# An antibody Fv against a MarR-type protein from Thermogymnomonas acidicola

The starting design is an antibody Fv that sits against the helices of an HTH marR-type domain-containing protein from Thermogymnomonas acidicola, chiefly through CDR-H3 and CDR-L2. All structures and binding outcomes here are computed, not measured.

Target: MIAVLREGSDVEPINIWRLYSRTWKKWYRCVERNLSSLGLGVNDYSTIRILSEEGECNMAYLAEMLHVSQGWMTGLIDKLEERGLVRRVRGDEDRRVIKIAITDLGRQTFEKARETHMRFVEKSLKSFSKEELREFYRLIEKLSENIDEISQ

Starting design: VH: EVQLVESGGGLVQPGGSLRLSCVASGFIFSKHAMNWVRQAPGKGLEWLSYINQKGVKIYYADSVKGRFTISRDNAKNSMYLQMNSLRAEDTAVYYCVRVRTLNPIFGGVRLLTSWGQGTLVTVSS VL: DIVMTQSPLSLPVTPGEPASISCRSSQSLLKNGTTYFDWYLQKPGQSPQLLIYLAVIRRSGVPDRFSGSGSGTDFTLKISRVEAEDVGVYYCMQSLKGYTFGQGTRLEIK

In silico complex, binder last:
Amino acid sequence: MIAVLREGSDVEPINIWRLYSRTWKKWYRCVERNLSSLGLGVNDYSTIRILSEEGECNMAYLAEMLHVSQGWMTGLIDKLEERGLVRRVRGDEDRRVIKIAITDLGRQTFEKARETHMRFVEKSLKSFSKEELREFYRLIEKLSENIDEISQ
Amino acid sequence: EVQLVESGGGLVQPGGSLRLSCVASGFIFSKHAMNWVRQAPGKGLEWLSYINQKGVKIYYADSVKGRFTISRDNAKNSMYLQMNSLRAEDTAVYYCVRVRTLNPIFGGVRLLTSWGQGTLVTVSS
Amino acid sequence: DIVMTQSPLSLPVTPGEPASISCRSSQSLLKNGTTYFDWYLQKPGQSPQLLIYLAVIRRSGVPDRFSGSGSGTDFTLKISRVEAEDVGVYYCMQSLKGYTFGQGTRLEIK
């Protein structure tokens, strides 16, 4: 009887979404815990990562990248600056523009946090074969592309 | 089905100008960055220009900077390449290329996922 | 400027036999855990198509006889058993700084 019901409905899409959502939340909580042991929230880490990888950024760009209001982002930057991880600087070409730059301490903090994060991610995927990792990445990318093609 | 259709190629004399068009369908055009890539007859691929989703970030290869201008009109699902001061070495098939950006938050990996059929530009006396 | 060097430039193969194409980058393409390297195939009379991205991930619809490997500066595309439909020019590409294609490797059936 199972062979008669073979059409692409063996796994209900809603159950895929439910499993993915729960699994992502588990992963995210572990990341939060790891970063918290280094004195960082997830958005703290994301901010110093962006600044380390892309260089100086204005507040509006950071707020957009983190999907938060500029007011919320300003508060985050204030706390990071108090900790000496970032600093405000004026733009070279337009001195009215205030940019956020990572400090040497911020870069060192980012590198430690990145090492911890990458080690955790590697550990969380250790039971996967190389072929399974490639297929997993491909399938997640396919889902991401499908979502991007949904009209707003 | 994703489709990219180039037009506007043809024969032109050195120093002349052409405007290439690319009309997109089968996807949400305004959500994708775009490239122009060319291929001289019997030769390899050469990237020419990039334009982001909103047309705000634009980049050019050194070989065409100052002579070529990329633009887009999202309302018409179209991208354009204005080519001025054409030279014999600009003779090529010109491809319209759709970009898929992975991990856009962190600079992203930009994949060249869909290519048009190309339009031939011949620059000859 | 990043230079991409492919080897060999011409690769005649017998159907059913394996093929291997190498690509070397003048600079490491690994940045923050991401490898900015892709393979493209241009079949005769057709536009290029994305074959493998991030050095190792097959695009959806690409047969599993194609595999990519490598990191940093040295990359390899392998075809476990070449079929007639695999004929064309294979290009490597870096996307770390702009886009740079290799010269292409022409795969032909003997």
């Amino acid at each position: 009887m199972i062979a008669v019901l073979r059409e692409g409905s063996d796994v209900e899409p809603i159950n895929i979404w439910r499993l993915y959502s729960r699994t992502w939340k588990k992963w995210y909580r572990c990341v939060e815990r790891n970063l918290s042991s280094l004195g960082l929230g997830v958005n703290d880490y994301s901010t110093i990562r962006i600044l380390s990888e892309e260089g100086e950024c204005n507040m509006a760009y950071l707020a957009e990248m983190l999907h938060v209001s500029q007011g919320w982002m300003t508060g985050l930057i204030d706390k990071l600056e108090e900790r000496g991880l970032v600093r405000r600087v004026r733009g070279d070409e337009d001195r009215r523009v205030i940019k956020i730059a990572i400090t040497d301490l911020g870069r060192q903090t980012f590198e430690k946090a990145r090492e911890t994060h990458m080690r955790f991610v590697e550990k969380s995927l250790k039971s996967f074969s190389k072929e399974e990792l490639r297929e997993f990445y491909r399938l997640i990318e396919k889902l991401s592309e499908n979502i991007d093609e949904i009209s707003q | 089905e994703v489709q990219l259709v180039e037009s506007g190629g043809g024969l032109v004399q050195p120093g002349g100008s052409l405007r290439l068009s690319c009309v997109a369908s089968g996807f949400i055009f305004s959500k994708h960055a775009m490239n122009w890539v060319r291929q001289a007859p019997g030769k390899g691929l050469e990237w020419l220009s990039y334009i982001n989703q909103k047309g705000v970030k634009i980049y050019y290869a050194d070989s065409v900077k100052g002579r070529f201008t990329i633009s887009r009109d999202n309302a018409k699902n179209s991208m354009y390449l204005q080519m001025n001061s054409l030279r014999a070495e600009d003779t090529a098939v010109y491809y319209c290329v759709r970009v898929r950006t992975l991990n856009p938050i962190f600079g992203g990996v930009r994949l060249l996922t869909s290519w048009g059929q190309g339009t031939l530009v011949t620059v000859s006396s | 400027d990043i230079v991409m060097t492919q080897s060999p430039l011409s690769l005649p193969v017998t159907p059913g036999e394996p093929a291997s194409i190498s690509c070397r980058s003048s600079q490491s393409l690994l940045k923050n855990g991401t490898t900015y390297f892709d393979w493209y195939l241009q079949k005769p009379g057709q536009s290029p198509q994305l074959l493998i991205y991030l050095a190792v991930i097959r695009r959806s619809g690409v047969p599993d006889r194609f595999s990519g490997s490598g990191s940093g500066t040295d990359f390899t595309l392998k075809i476990s058993r070449v079929e007639a439909e695999d004929v064309g020019v294979y290009y490597c590409m870096q996307s770390l700084k702009g886009y740079t294609f290799g010269q292409g490797t022409r795969l032909e059936i003997k």

Heavy-chain and light-chain residues carry the prefixes H: and L:, and unprefixed residues belong to the target. Numbering is sequential along each chain.

H:Arg98 forms a salt bridge with Glu145, while H:Arg100 pairs with Glu141 and Asp148 and hydrogen-bonds to Ser144. H:Leu102, L:Tyr53, L:Leu54 and L:Ile57 gather around Tyr137, and H:Phe106 lies against Arg49. Each mutant is built from, and compared with, the best design so far, called the template.

## CDR-L2 beside Arg134

Mutating L:valine 56 to lysine and L:arginine 58 to lysine gives a design that underperforms by a wide margin in silico. In the template, L:Val56 rests on Arg134 and L:Arg58 grazes Arg138. The mutant cannot be placed reliably, so repulsion between L:Lys56 and Arg134 is only a possible cause.

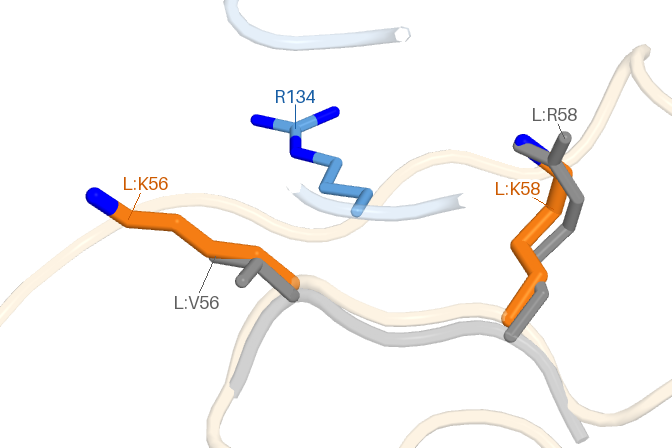
L:valine 56 to lysine and L:arginine 58 to lysine, overlaid on the template's pose near Arg134, with old side chains gray, new ones orange and target residues blue. Here and below, any dashes link polar atoms that lie close in one sampled model; the text counts only contacts that most of the models share.

## CDR-H2 and CDR-H3

The next mutant combines H:glutamine 53 to serine, H:tyrosine 59 to tryptophan, H:leucine 102 to asparagine and H:glycine 108 to serine. It outperforms in silico and becomes the template. H:Ser53 gains a hydrogen bond to Glu64, and H:Asn102 replaces leucine's packing with a hydrogen bond to Tyr137. H:Ser108 only brushes Arg49, and H:Trp59 makes no lasting contact. The pose shifts, bringing H:Lys54 onto Glu64, H:Val56 onto Tyr61 and the H:Pro104 backbone to Arg49. This broader footprint may explain the gain.

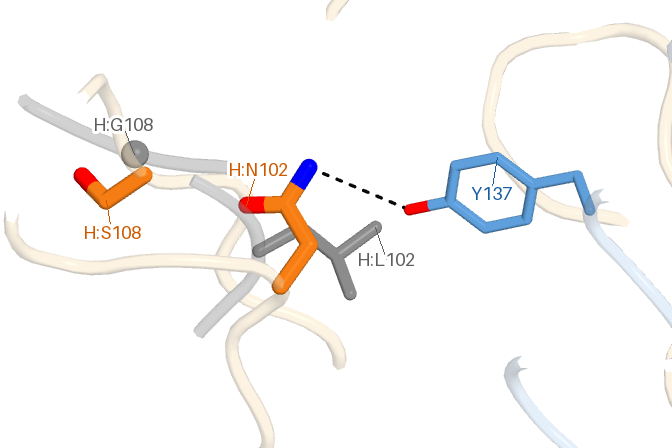
H:leucine 102 to asparagine and H:glycine 108 to serine, shown with Tyr137, with the old binder overlaid on the new pose.

With H:valine 56 to alanine and L:tyrosine 53 to glycine, the design outperforms in silico, and both mutations are kept. H:Ala56 leaves Tyr61, and framework residue L:Gly53 no longer reaches Tyr137. H:Arg100 gains a hydrogen bond to the Ser144 backbone but loses its salt bridge to Glu141, and H:Asn102 loses its bond to Tyr137. These changes, mostly losses, do not explain the improvement.

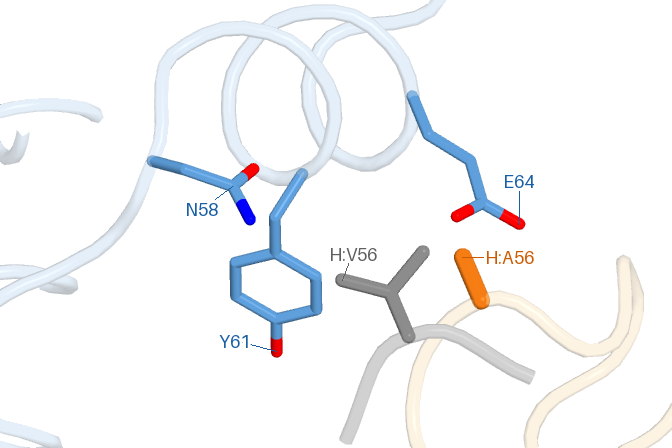
H:valine 56 to alanine, beside Asn58, Tyr61 and Glu64.

A mutant carrying H:arginine 100 to alanine, H:asparagine 102 to phenylalanine, L:lysine 31 to arginine and L:arginine 59 to lysine underperforms severely in silico and has no dependable pose. In the template, H:Arg100 pairs with Glu145 and Asp148, and L:Arg59 with Glu141 and Glu145, whereas the other mutated residues hardly meet the target. Disturbing the arginines on this acidic helix face is the likeliest cause.

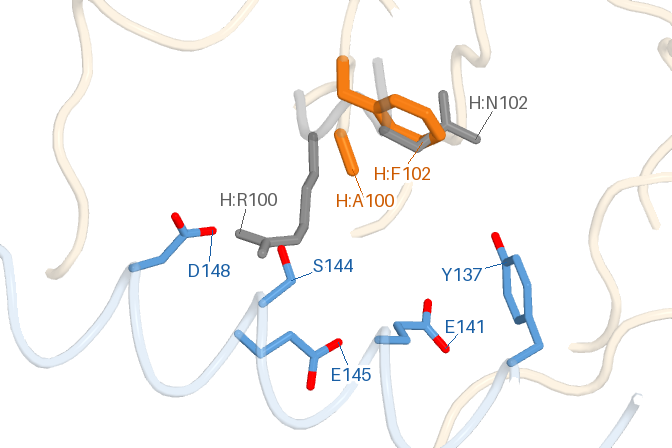
H:arginine 100 to alanine and H:asparagine 102 to phenylalanine, facing Tyr137, Glu141, Ser144, Glu145 and Asp148.

## CDR-H1 and CDR-L2 along the target's C-terminal stretch

Together, H:glycine 26 to histidine and L:valine 56 to glutamate underperform in silico. H:His26 preserves the backbone hydrogen bond to Gln152, and L:Glu56 trades packing on Arg134 for salt bridges to Lys130 and Arg134. The contacts look favorable and leave the result unexplained, although exposed salt bridges often scarcely repay the cost of shedding water.

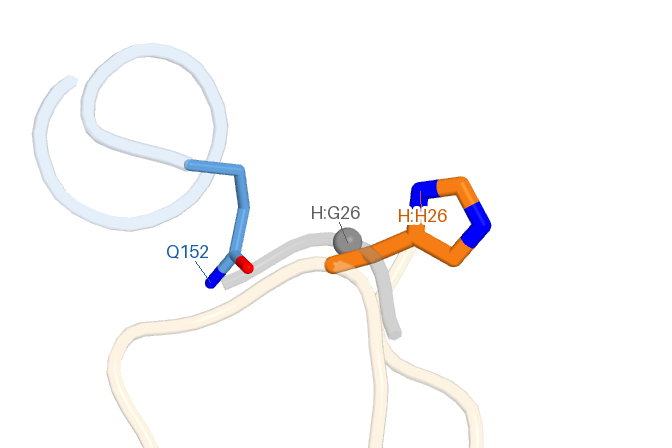
H:glycine 26 to histidine, next to Gln152.

Pairing H:glycine 26 to alanine with L:arginine 58 to histidine also underperforms in silico. The backbone bond to Gln152 disappears, while L:His58 stays as marginal to Arg138 as the arginine it replaces. Glycine may permit a CDR-H1 conformation that even a methyl group disfavors.

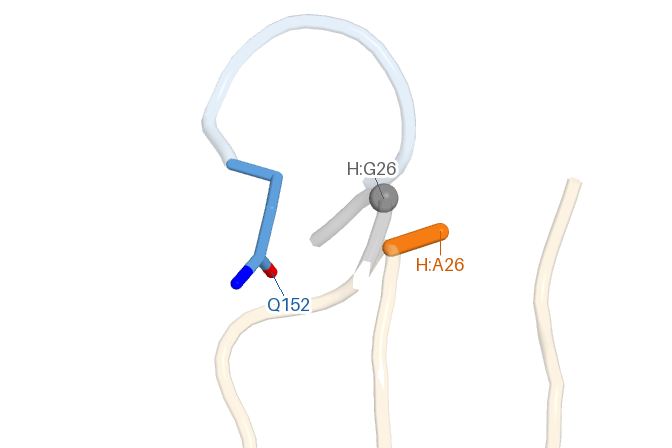
H:glycine 26 to alanine, next to Gln152.

When H:glycine 26 to aspartate accompanies L:isoleucine 57 to leucine, the mutant underperforms in silico. The Gln152 bond is again lost, and H:Arg100 gives up packing on Ser144 and Glu145. L:Ile57 spans Arg134, Tyr137 and Arg138, but its isomer reaches only Tyr137, suggesting that shape matters here as well as hydrophobicity.

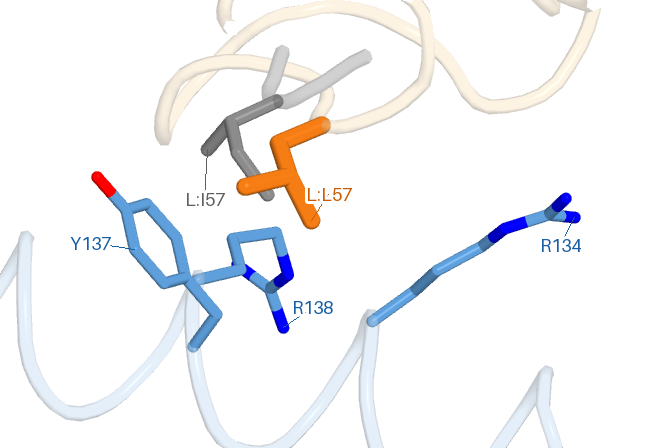
L:isoleucine 57 to leucine, among Arg134, Tyr137 and Arg138.

## Around Arg49 and Arg114

The combination of H:proline 104 to histidine and L:arginine 59 to lysine underperforms in silico. H:His104 retains the backbone bond to Arg49, but L:Lys59 forfeits the salt bridges to Glu141 and Glu145. Lysine conserves the charge, so arginine's reach and broad guanidinium group may be what suits these glutamates.

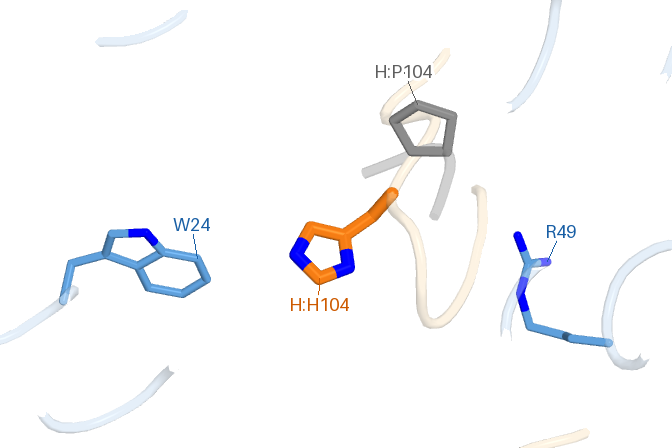
H:proline 104 to histidine, with Trp24 and Arg49.

Changing L:asparagine 32 to glycine and L:valine 56 to serine yields a mutant that underperforms in silico. L:Asn32 hydrogen-bonds to Glu53 and Arg114 and lies against Phe110, whereas glycine merely skims Arg114 and Met118. L:Ser56 similarly keeps little hold on Arg134. The smaller residues probably leave useful surface uncovered.

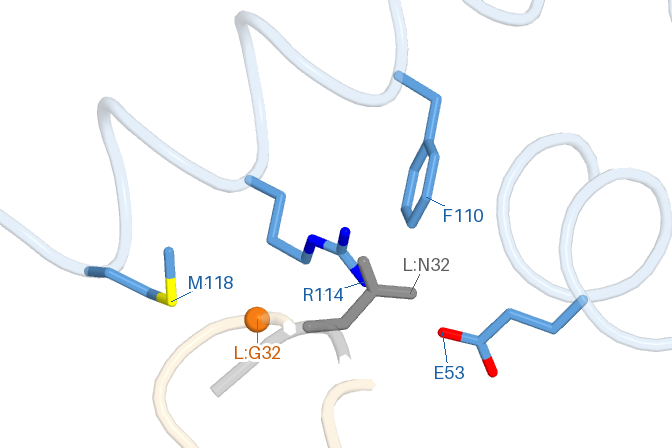
L:asparagine 32 to glycine, near Glu53, Phe110, Arg114 and Met118.

Another mutant joins H:alanine 56 to asparagine, H:lysine 57 to threonine, H:asparagine 102 to leucine and H:isoleucine 105 to proline. In silico it underperforms heavily. H:Thr57 lacks lysine's salt bridge to Glu54. H:Pro105 keeps the backbone bonds to Ser46 and Arg49 but not the packing on Ser46, and neighboring H:Pro104 loses its bond to Arg49. H:Asn56 remains peripheral, while H:Leu102 gains contact with Tyr137 and Glu141. The lost charge pair and a stiffened loop are plausible causes.

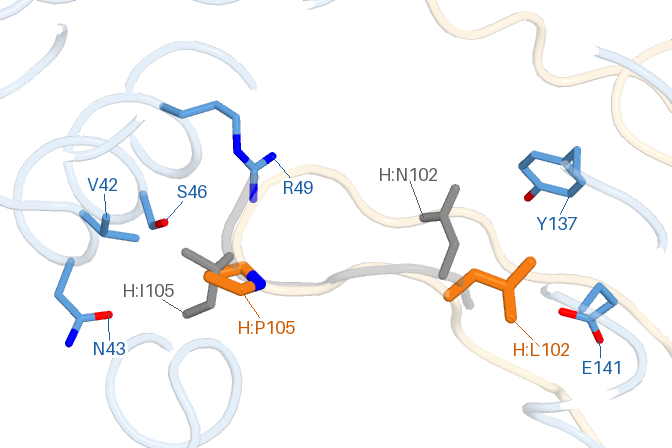
H:isoleucine 105 to proline and H:asparagine 102 to leucine, with Val42, Ser46, Arg49, Tyr137 and Glu141.

With H:glycine 107 to alanine and L:asparagine 32 to leucine, the design underperforms in silico. H:Ala107, like glycine, only grazes Arg49. L:Leu32 still leans on Arg114 but cannot supply the amide's hydrogen bonds, which suggests a preference for polarity there.

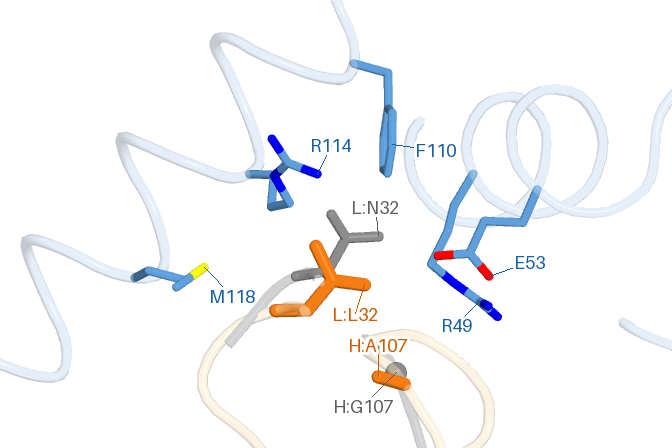
L:asparagine 32 to leucine and H:glycine 107 to alanine, with Arg49, Glu53 and Arg114.

Mutation of H:glycine 26 to proline and H:phenylalanine 106 to histidine leads to underperformance in silico. In this template H:Phe106 nestles among Tyr28, Val31, Leu35, Val42, Tyr45 and His117. The smaller, more polar histidine makes only glancing contacts and seems ill suited to this largely hydrophobic pocket. H:Pro26 also drops the Gln152 bond, so either mutation may contribute.

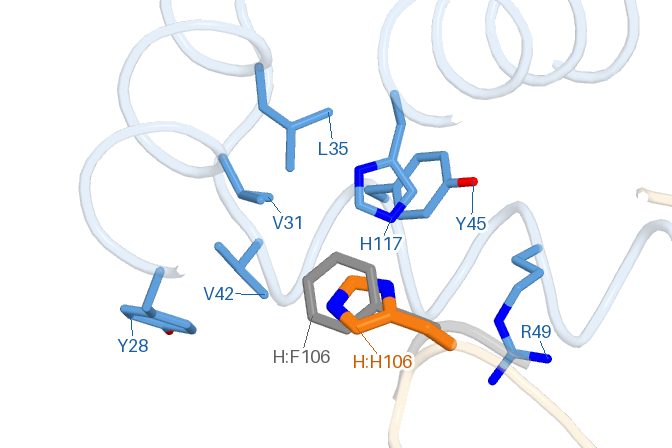
H:phenylalanine 106 to histidine, among Tyr28, Val31, Leu35, Val42, Tyr45 and His117.

## The Glu64 patch and the light-chain flank

The mutant with H:lysine 54 to leucine and H:asparagine 102 to leucine outperforms in silico and takes over as template. H:Leu54 keeps lysine's backbone bond and packing with Glu64, so a charge appears unnecessary there. H:Leu102 settles against Tyr137, which asparagine scarcely reaches, and Arg49 gains hydrogen bonds with H:Ser108 and the H:Gly107 backbone. These additions may account for the gain, and they suggest that the earlier H:Leu102 mutant suffers from its other mutations.

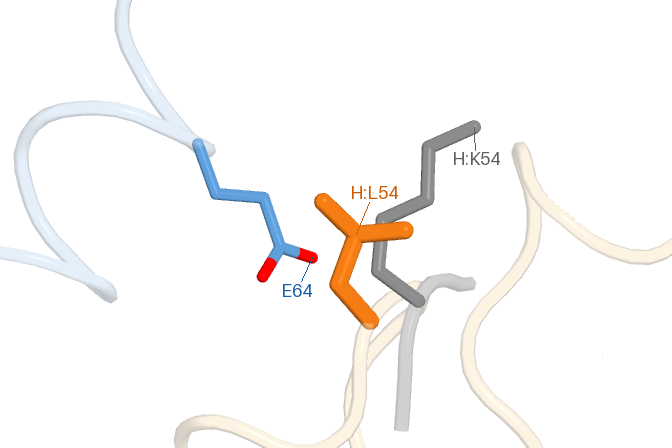
H:lysine 54 to leucine, beside Glu64.

Introducing H:threonine 101 to tyrosine and L:tyrosine 99 to leucine makes the design underperform in silico. Neither position holds a persistent target contact before or after, so the contacts offer no explanation.

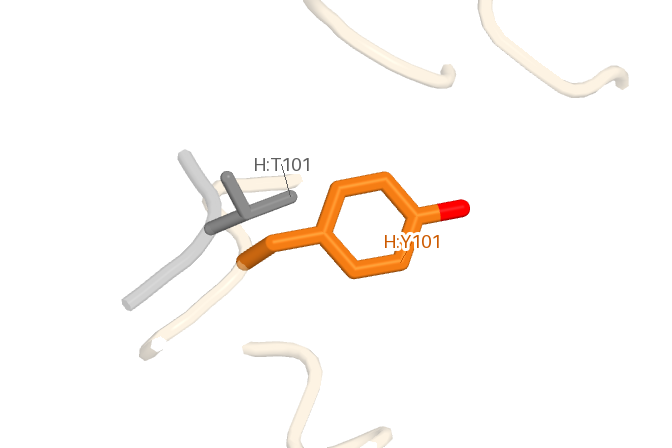
H:threonine 101 to tyrosine, with no target residue near enough to draw.

Next come H:leucine 54 to valine, H:alanine 56 to valine, L:glycine 33 to leucine and L:isoleucine 57 to histidine. This mutant outperforms in silico and becomes the template. H:Val56 covers Tyr61, Glu64 and Met65, where alanine meets Ala60 and Tyr61. L:Leu33 lies across Met118 and Glu122, a surface glycine barely approaches, and L:His57 preserves contact with Arg134 and Tyr137. The added packing apparently outweighs the hydrogen bonds to Glu64 lost from H:Asn52, H:Ser53 and H:Val54. Since an earlier improvement removes H:Val56, its value may depend on its neighbors.

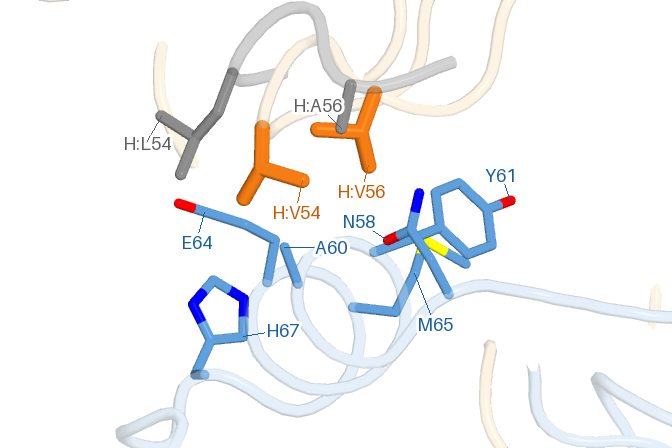
H:alanine 56 to valine and H:leucine 54 to valine, with Ala60, Tyr61, Glu64, Met65 and His67.

Combining H:threonine 113 to valine with L:histidine 57 to aspartate underperforms drastically in silico. H:Thr113 has no regular target partner, while L:His57 rests against Arg134 and Tyr137. A short carboxylate may fit poorly against the tyrosine ring, but with no trustworthy pose for the mutant this remains conjecture.

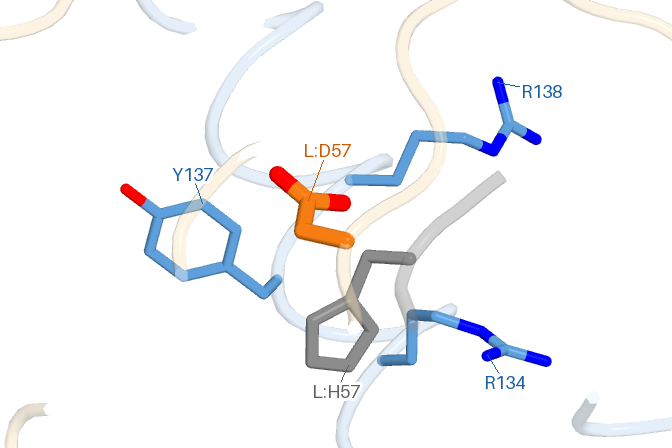
L:histidine 57 to aspartate, near Arg134, Tyr137 and Arg138.

## The whole interface

The best design overall is the template that introduces L:Leu33 and L:His57. It far outperforms the starting design in silico, and its interface is predicted with confidence.

Final design: VH: EVQLVESGGGLVQPGGSLRLSCVASGFIFSKHAMNWVRQAPGKGLEWLSYINSVGVKIWYADSVKGRFTISRDNAKNSMYLQMNSLRAEDTAVYYCVRVRTLNPIFGSVRLLTSWGQGTLVTVSS VL: DIVMTQSPLSLPVTPGEPASISCRSSQSLLKNLTTYFDWYLQKPGQSPQLLIGLAVHRRSGVPDRFSGSGSGTDFTLKISRVEAEDVGVYYCMQSLKGYTFGQGTRLEIK

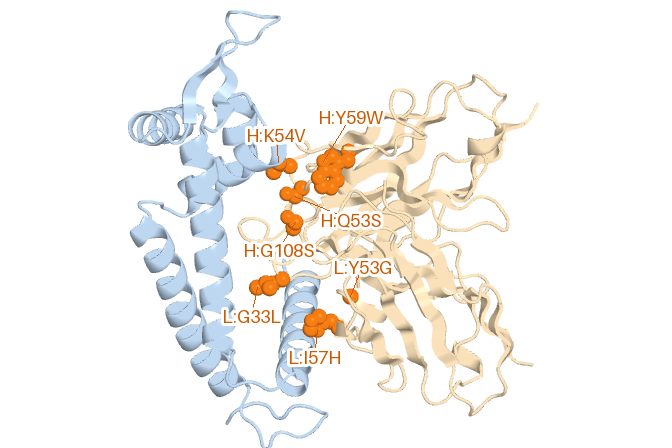
The final complex, with the target pale blue, the binder pale orange and side chains that differ from the start as orange spheres.

No mutation is tested alone, so preferences at single positions are inferences. The predictions favor a CDR-H3 that sets hydrophobic H:Ile105 and H:Phe106 into the pocket around Tyr45 and offers Arg49 hydrogen bonds from its backbone and H:Ser108. They favor long basic side chains near the acidic surfaces: L:Arg59 at Glu141 and Glu145, H:Lys57 at Glu54, and H:Arg100, which in the final complex bonds to Ser144.

Around this core, they favor uncharged packing on Arg134 and Tyr137 from L:Leu54, L:Val56 and L:His57, an amide at L:Asn32, and nonpolar bulk at L:Leu33 and, in its final setting, H:Val56. They disfavor replacing H:Gly26, putting charged or small polar residues in place of L:Val56, placing aspartate at L:57 or proline at H:105, making H:Phe106 more polar, and treating lysine as a substitute for L:Arg59.